The target is a GIY-YIG domain-containing protein from bacteria, and the sequence below may be just one domain of it. GIY-YIG domains are best known from enzymes that cut DNA.

Target sequence: MAYFVYILRTSSNTLYTGQTSNLGRRLKDHKEKSSRSAKYIRYFPSFELVYTETFPSRIGAMRRELQLKRWPKAKKEALISSDLKLLKEL

The binder is a nanobody, a single antibody domain that reaches its target mainly through three loops, CDR1, CDR2 and CDR3. Its residues are numbered straight along the chain, not by an antibody scheme.

Starting binder sequence: EVQLVESGGGLVQTGGSLRLSCTASGSIFFSGFMGWYRQVPGTQYELVAGIFSGDVTNYEDSVKGRFTISRDNAKNTLYLQMNSLKPEDTGMYYCAGLFRGEPRLSWGQGTQVTVSS

In silico complex, binder last:
């Protein structure tokens, strides 16, 4: 079973980091703005998937999610664009 | 710059099958995701099937067991095999992907799938 860490870009160009065992269902929950959707995401008219990583364990995904949530936006943007040199400097 | 071109859509009867293809060209450095989205015009896009690093796949619940996503890296082509099609599968199907150096999803123009009763 695979676990996912993902980043969404909102319609206001902000970033949201999450993790899930079922990315398709999680994205559907966010689109429908259900009670299972993140409170932050429900605030924005739309969003787009811009980054994913896969993990064999939930704990590994949770640790990565927490790490990414601490990063400033510029560092996440470098990760999203796969600019490894800039990422190391930030 | 990456360009994605879909093909294989069309009209099919309930219970039928279609195979969608999506060929990528340009600066194609895969960055961990390609997938198929669908949309009924005037509604939001929905991720139908995705393929991720390590060939990990994920499917929307309503298509699981009926649709199969696959990729041919030598041809830079993503496929969606759609079996046991239902009228509710009708929509515009878009190929999308994340590529190195691109800050947003790259999208194709879409291919129409219509499933008649």
């Amino acid at each position: 079973m695979a676990y996912f860490v993902y980043i969404l870009r909102t319609s206001s160009n902000t970033l949201y980091t999450g993790q899930t065992s079922n990315l398709g269902r999680r994205l559907k929950d966010h689109k429908e703005k259900s009670s299972r959707s993140a409170k932050y995401i429900r605030y924005f008219p739309s969003f787009e998937l811009v980054y994913t990583e896969t993990f064999p364990s939930r704990i590994g995904a949770m640790r990565r999610e927490l790490q990414l949530k601490r990063w400033p936006k510029a560092k996440k943007e470098a990760l999203i664009s796969s600019d490894l040199k800039l990422l190391k400097e930030l | 710059e990456v360009q994605l071109v879909e093909s294989g859509g069309g009209l099919v009867q309930t219970g039928g099958s279609l195979r969608l293809s999506c060929t990528a060209s340009g600066s194609i450095f895969f960055s961990g995701f390609m997938g198929w989205y669908r949309q009924v015009p005037g509604t939001q896009y929905e991720l139908v099937a995705g393929i991720f690093s390590g060939d990990v796949t994920n499917y929307e619940d309503s298509v699981k067991g009926r649709f199969t996503i696959s990729r041919d890296n030598a041809k830079n082509t993503l496929y969606l095999q759609m079996n046991s099609l239902k009228p509710e599968d009708t929509g515009m199907y878009y190929c999308a992907g994340l590529f190195r150096g691109e800050p947003r999803l790259s999208w194709g123009q879409g291919t129409q799938v219509t499933v008649s009763s």

The site on the target is mixed. Strand residues Phe4, Leu49, Val50 and Tyr51 offer greasy and aromatic surface. Around them lie charged side chains (Arg9, Arg25, Lys28, Glu48, Glu77) and polar ones (Asn22, Thr52, Thr54, Ser82). In the starting model, CDR1 and CDR2 cover one part of this surface and CDR3 runs along Glu48 to Tyr51, Arg9 and Ser81.

Every structure here, and every gain, loss or tie, is a computed estimate; nothing is measured. Each variant is built on the best design so far, at first the starting binder, and its swaps are kept only if it is predicted to do better.

## F29S and L105I

Following F29S in CDR1 and L105I in CDR3, how does the binder compare with the best design so far in its binding to the target?

It is predicted to bind comparably, so neither swap is kept. Residue 29 has no steady contact with the target as Phe or as Ser. Leu105 packs on the target's Glu48 and also bonds to it through its backbone. Ile105 keeps the packing but not the hydrogen bond. Ile is as greasy as Leu and about the same size, which may be why so little changes.

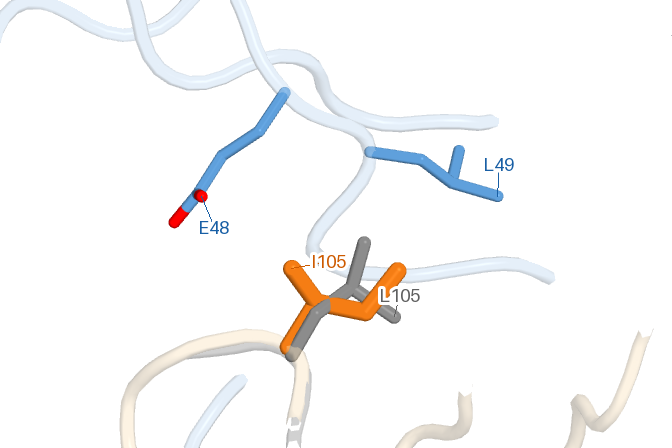
L105I beside the target's Glu48 and Leu49, with the old side chain in gray, the new one in orange and the target in blue. Only one of the repeated predictions is pictured each time, with dashes for its possible hydrogen bonds; the description keeps to bonds found in a majority of the models.

## S53V and P103L

Would S53V in CDR2 and P103L in CDR3 hurt how this binder sticks to the target?

Yes, the pair is predicted to hurt badly. Before the swaps, Ser53 only grazes the target's Thr54, while Pro103 makes a backbone hydrogen bond to Arg9. The model can't place the variant reliably, so its new contacts are unknown. One possible reason is that greasy Leu103 has little to offer charged neighbors such as Arg9, but the two swaps can't be separated.

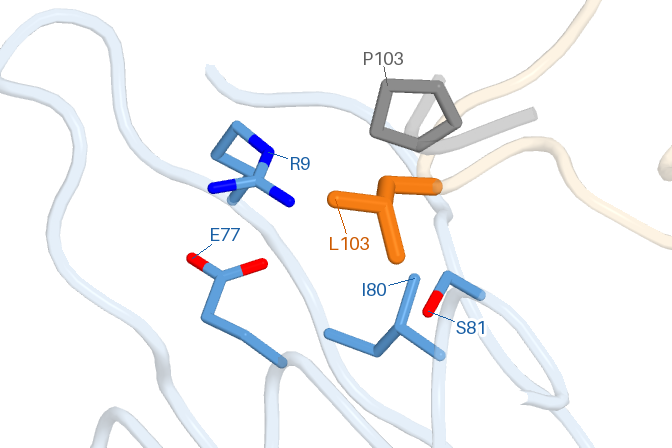
P103L, with the variant laid onto the earlier design's pose, near the target's Arg9, Glu77, Ile80 and Ser81.

## S53N and P103Q

Do S53N and P103Q reduce the binder's affinity for the target?

Yes, they are predicted to reduce it, though the drop is plain rather than large. The same two positions change, this time to polar side chains. Again the starting contacts are a light touch on Thr54 from Ser53 and a backbone bond to Arg9 from Pro103, and again the variant has no trustworthy pose. The contacts don't explain the loss or say which swap causes it.

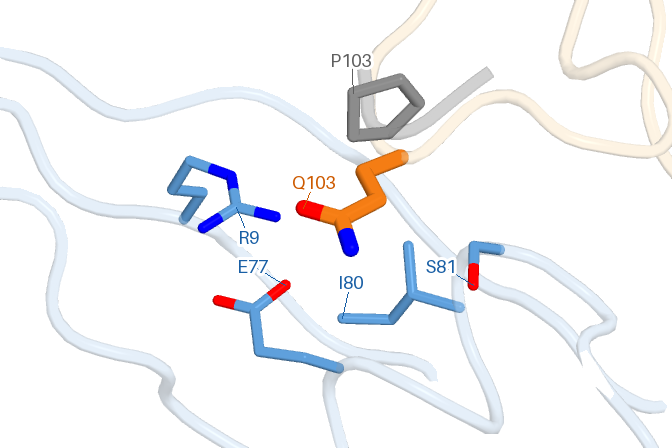
P103Q, with the variant laid onto the earlier design's pose, near the target's Arg9, Glu77, Ile80 and Ser81.

## L98F and R100A

I'm planning to introduce L98F and R100A, both in CDR3. What happens to binding?

Binding is expected to decrease sharply. In the best design so far, Leu98 packs on the target's Val50 and Tyr51, and Arg100 lies against Ser82. Phe98 is bulkier than Leu, and Ala100 is too short to replace Arg's reach, so either swap could be at fault. The variant's own position on the target is too uncertain to show which.

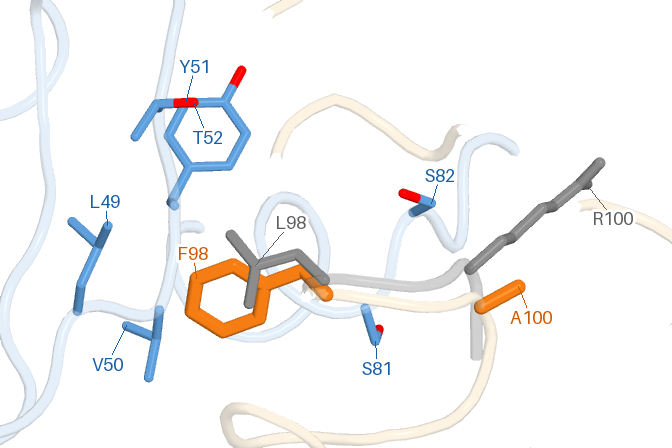
L98F and R100A, with the variant laid onto the earlier design's pose, near the target's Leu49 to Thr52, Ser81 and Ser82.

## S53N and L98V

Following S53N and L98V, how does the binder compare with the best design so far?

It is predicted to bind far worse. Asn53 returns, now beside a smaller change: Val is greasy like Leu but shorter. Leu98 covers Val50 and Tyr51 on the target, and Val98 may simply offer them less surface. That is only an inference, since the model doesn't settle on a pose and S53N may contribute.

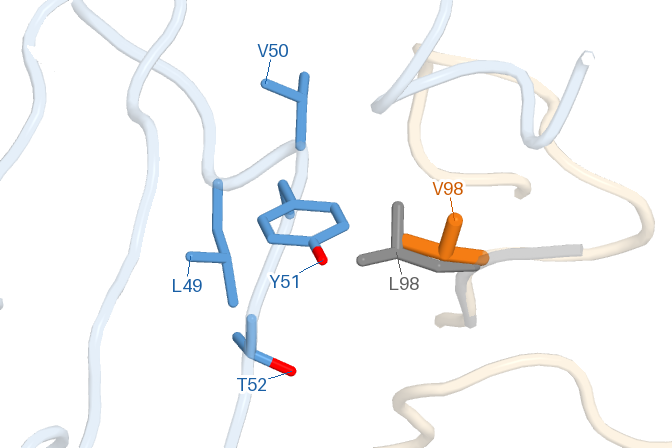
L98V, with the variant laid onto the earlier design's pose, near the target's Leu49, Val50, Tyr51 and Thr52.

## F33P and F52T

Would F33P in CDR1 and F52T in CDR2 hurt how this binder sticks to the target?

Yes, the model expects weaker binding. Phe33 packs on the target's Leu49, and Phe52 covers Phe4, Leu23, Thr52 and Thr54. Both swaps remove an aromatic ring, and Thr52 of the binder is also much smaller and more polar than Phe. Lost greasy surface is the likely reason, although no dependable pose shows what remains.

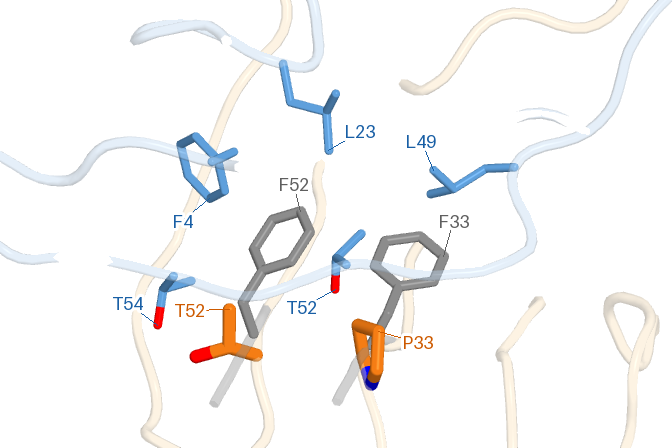
F52T and F33P, with the variant laid onto the earlier design's pose, near the target's Phe4, Leu23, Leu49, Thr52 and Thr54.

## R100W and L105F

Do R100W and L105F, both in CDR3, reduce the binder's affinity for the target?

Yes, by a wide margin, according to the prediction. Arg100 lies against the target's Ser82, and Leu105 packs on Glu48 while its backbone bonds there too. Both positions now receive large aromatic side chains, and Trp100 also gives up Arg's positive charge. The added bulk may not fit, but the variant's contacts can't be read with confidence.

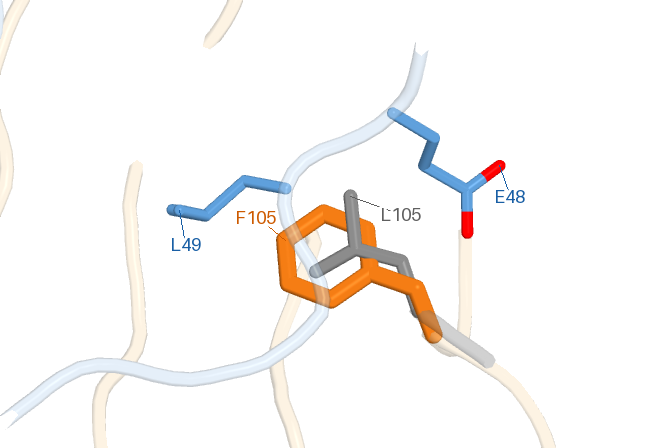
L105F, with the variant laid onto the earlier design's pose, near the target's Glu48 and Leu49.

## L98K and P103R

I'm planning to introduce L98K and P103R. What happens to binding?

Binding is predicted to fall steeply. Both CDR3 swaps add positive charge. Lys98 would put its charge where Leu98 packs on Val50 and Tyr51, a poor match for greasy surface. Arg103 replaces a Pro whose backbone bonds to Arg9. The first swap looks the likelier problem, but with no reliable pose, this variant alone can't prove it.

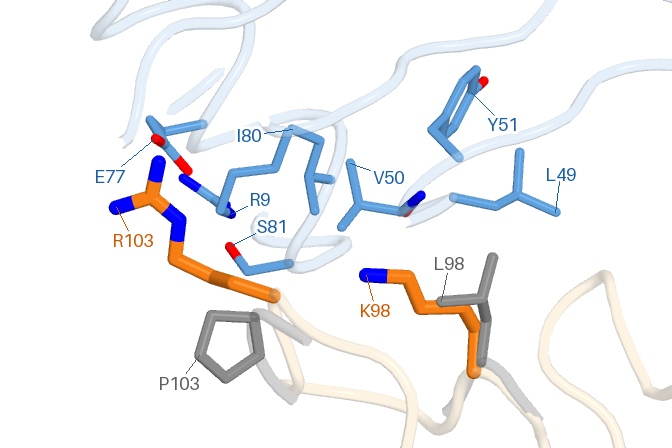
L98K and P103R, with the variant laid onto the earlier design's pose, near the target's Arg9, Leu49 to Tyr51, Glu77, Ile80 and Ser81.

## E102R and P103R

Following E102R and P103R, how does the binder compare with the best design so far?

It is predicted to bind far better, so both swaps are carried forward. Residue 102 only grazes the target's Ile80 and Ser81, before and after. Residue 103 keeps its backbone bond to Arg9, and its new side chain forms a salt bridge with Glu77. That pairing of opposite charges probably helps, even with Arg9's like charge close by. E102R isn't tested alone, so its share is unknown.

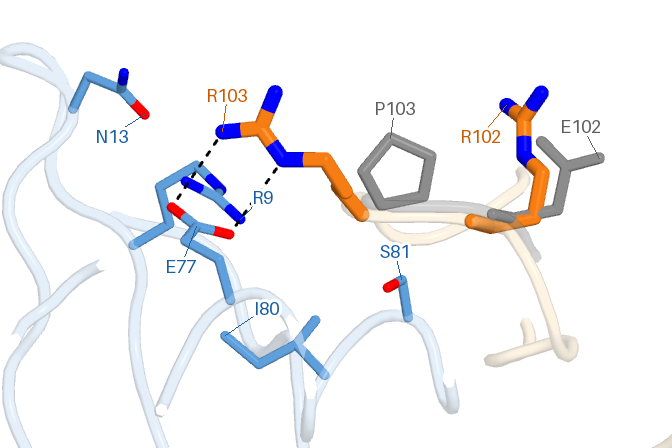
P103R and E102R near the target's Arg9, Asn13, Glu77, Ile80 and Ser81.

## R104E and L105M

Would R104E and L105M hurt how this binder sticks to the target?

Yes, severely, in the model's estimate. Arg104 sits near the target's Arg9, an apparent clash of like charges, yet Glu104 ends up near Glu48 instead, another one. Met105 packs on Glu48 and Leu49 but lacks Leu105's backbone bond to Glu48. The reversed charge may simply trade one repulsion for another, which doesn't fully account for so large a loss.

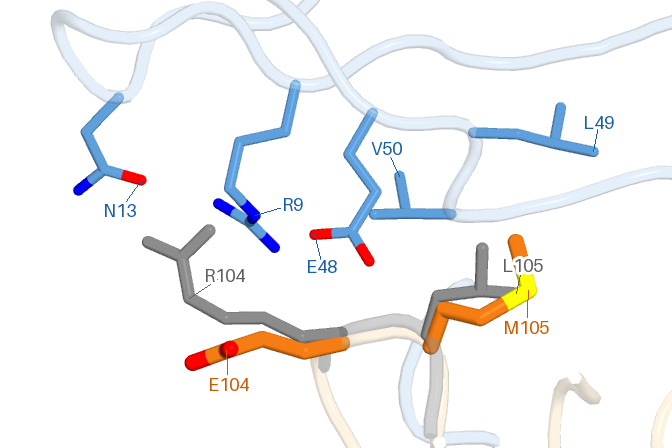
R104E and L105M near the target's Arg9, Asn13, Glu48, Leu49 and Val50.

## N58I and L105N

Do N58I in CDR2 and L105N in CDR3 reduce the binder's affinity for the target?

Yes, a plain reduction is predicted. Asn58's side chain bonds to the target's Asn22 and to the backbone of Gly24. Ile58 can't do that, and packs on Phe4 and Leu23 instead. Asn105 gains side-chain bonds to Glu48 and the backbone of Leu49. Elsewhere, backbone bonds from Gly32 to Thr52 and from Ser53 to Thr54 disappear. The new contacts seem not to repay the lost ones.

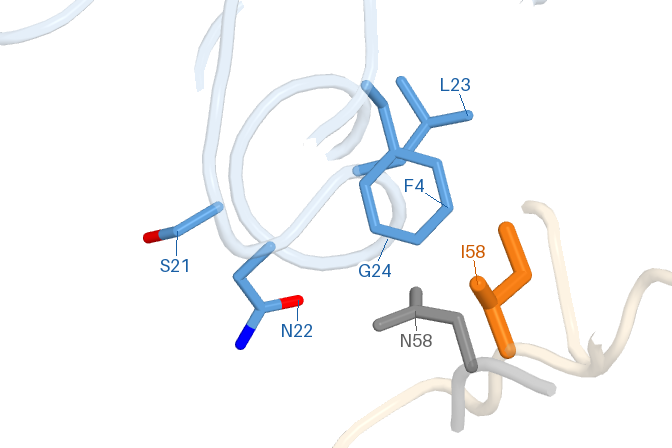
N58I near the target's Phe4, Ser21, Asn22, Leu23 and Gly24.

## F33W and F52L

I'm planning to introduce F33W and F52L. What happens to binding?

Binding is expected to drop a long way. Both side chains stay greasy. Trp33 is larger than the Phe that packs on the target's Leu49, while Leu52 lacks the ring that covers Phe4, Leu23, Thr52 and Thr54. Greasiness alone may not be enough here, and size and shape may matter too. The uncertain pose leaves open which swap does more harm.

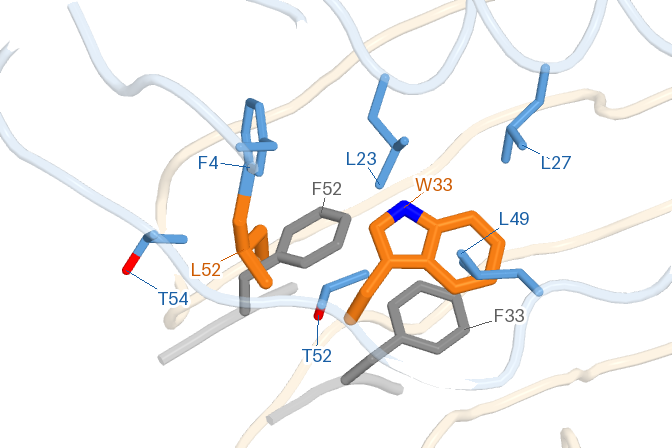
F52L and F33W near the target's Phe4, Leu23, Leu27, Leu49, Thr52 and Thr54.

## N58R and L105I

Following N58R and L105I, how does the binder compare with the best design so far?

It is predicted to bind far worse. L105I made little difference beside F29S, so suspicion leans toward N58R, although the rest of the binder has changed since then. Asn58 is compact and neutral and bonds to Asn22 and Gly24. Arg58 is long and positively charged, and may not fit there. No firm pose is available to check this.

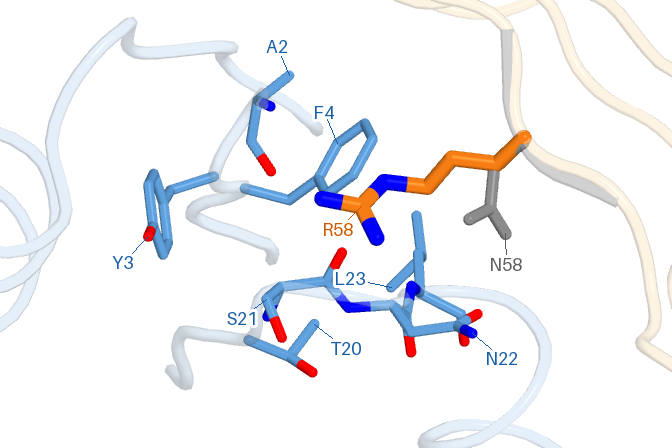
N58R, with the variant laid onto the earlier design's pose, near the target's Ala2, Tyr3, Phe4 and Thr20 to Leu23.

## L98R and R103K

Would L98R and R103K hurt how this binder sticks to the target?

Yes, the predicted harm is large. Lys103 keeps the positive charge that Arg103 uses against the target's Glu77, so that swap is the milder one on paper. Arg98 puts a charge where Leu98 packs on Val50 and Tyr51, which is the more likely trouble. Since the model can't fix the variant's pose, the salt bridge's fate is unknown.

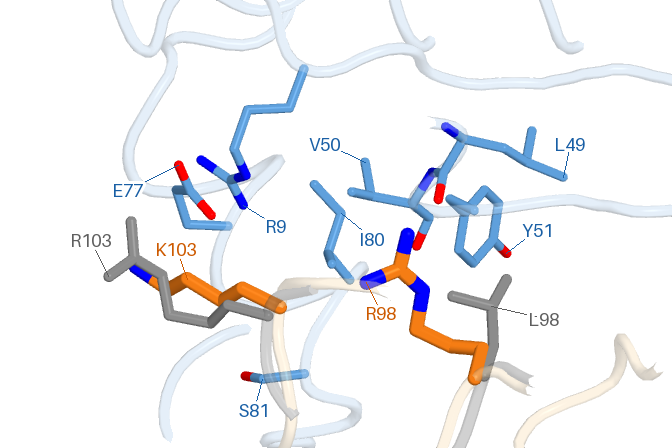
R103K and L98R, with the variant laid onto the earlier design's pose, near the target's Arg9, Leu49 to Tyr51, Glu77, Ile80 and Ser81.

## S53I and R103S

Do S53I and R103S reduce the binder's affinity for the target?

Yes, the prediction is a plain loss. Ser103 keeps the backbone bond to Arg9 but is too short and uncharged to hold the salt bridge with Glu77, a likely part of the cost. Ile53 only grazes Thr54, where Ser53 makes a backbone bond. Gly32's bond to Thr52 and Val56's packing on Ala2 go as well, so the blame is shared.

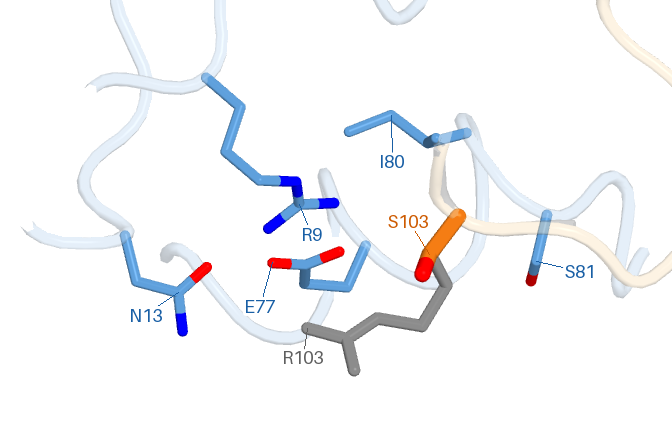
R103S near the target's Arg9, Asn13, Glu77, Ile80 and Ser81.

## F29S and F30S

I'm planning to introduce F29S and F30S, neighbors in CDR1. What happens to binding?

Binding is predicted to increase, and both swaps are carried forward. Neither Phe has a steady contact with the target. Afterward, Ser29 grazes Ser82 and Ser30 makes a backbone bond to it. Next door, Ser31 packs on Thr52 and its side chain bonds to that residue's backbone, while Gly32's bond to Thr52 is lost. Small polar side chains may suit this polar edge better than two exposed rings.

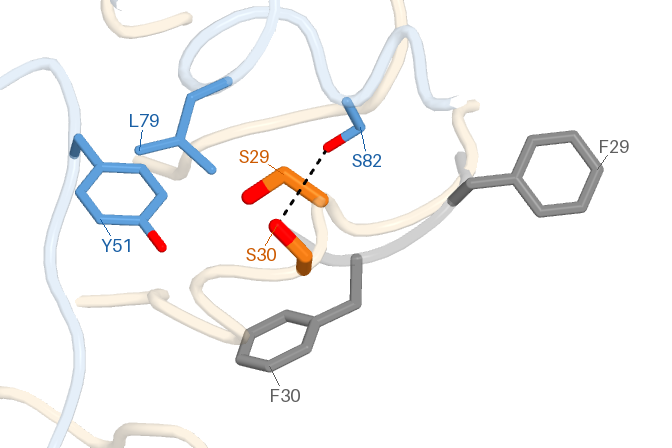
F30S and F29S, with the old binder laid onto the new pose, near the target's Tyr51, Leu79 and Ser82.

## The design that comes out best

This last variant is the best overall, carrying F29S, F30S, E102R and P103R. It is predicted to bind far better than the starting binder, though confidence in its modelled interface is only moderate.

Final binder sequence: EVQLVESGGGLVQTGGSLRLSCTASGSISSSGFMGWYRQVPGTQYELVAGIFSGDVTNYEDSVKGRFTISRDNAKNTLYLQMNSLKPEDTGMYYCAGLFRGRRRLSWGQGTQVTVSS

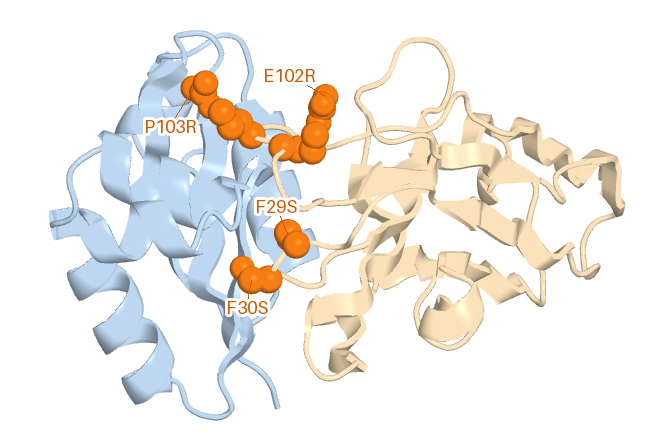
The whole final complex, with the target in pale blue, the binder in pale orange and the side chains that differ from the start as orange spheres.

## What does this target want from a binder?

It wants greasy side chains of the right size at the center. The predictions favor Leu98 against Val50 and Tyr51: Phe, Val, Lys and Arg all come out far worse, though always with a partner swap. They also favor Phe33 and Phe52, whose replacements lose in both pairs tried. Leu105 is best kept; Ile matches it once, while Phe, Met and Asn appear only in losing pairs.

It wants charge placed with care. Arg103 can pair with Glu77, and the variants with Leu, Gln, Ser or Lys there all fall short. Arg103 also fails beside Lys98, so it doesn't rescue a charge set against the greasy patch. Arg100 and Arg104 are safer left alone, as every variant that changes them loses heavily.

It wants compact polar groups around the rim. Asn58 suits Asn22 and Gly24 better than Ile or Arg appears to. Ser53 touches little, yet Val, Asn and Ile there appear only in losing variants. In CDR1, Ser29 and Ser30 are favored together near Ser82; F29S does little beside L105I, which hints that F30S matters more.

What should a designer avoid, then? Charge at 98, lost aromatic rings at 33 and 52, and a bulky or greasy side chain at 58. Because every variant pairs two swaps, these remain leanings of the predictions, not proven rules.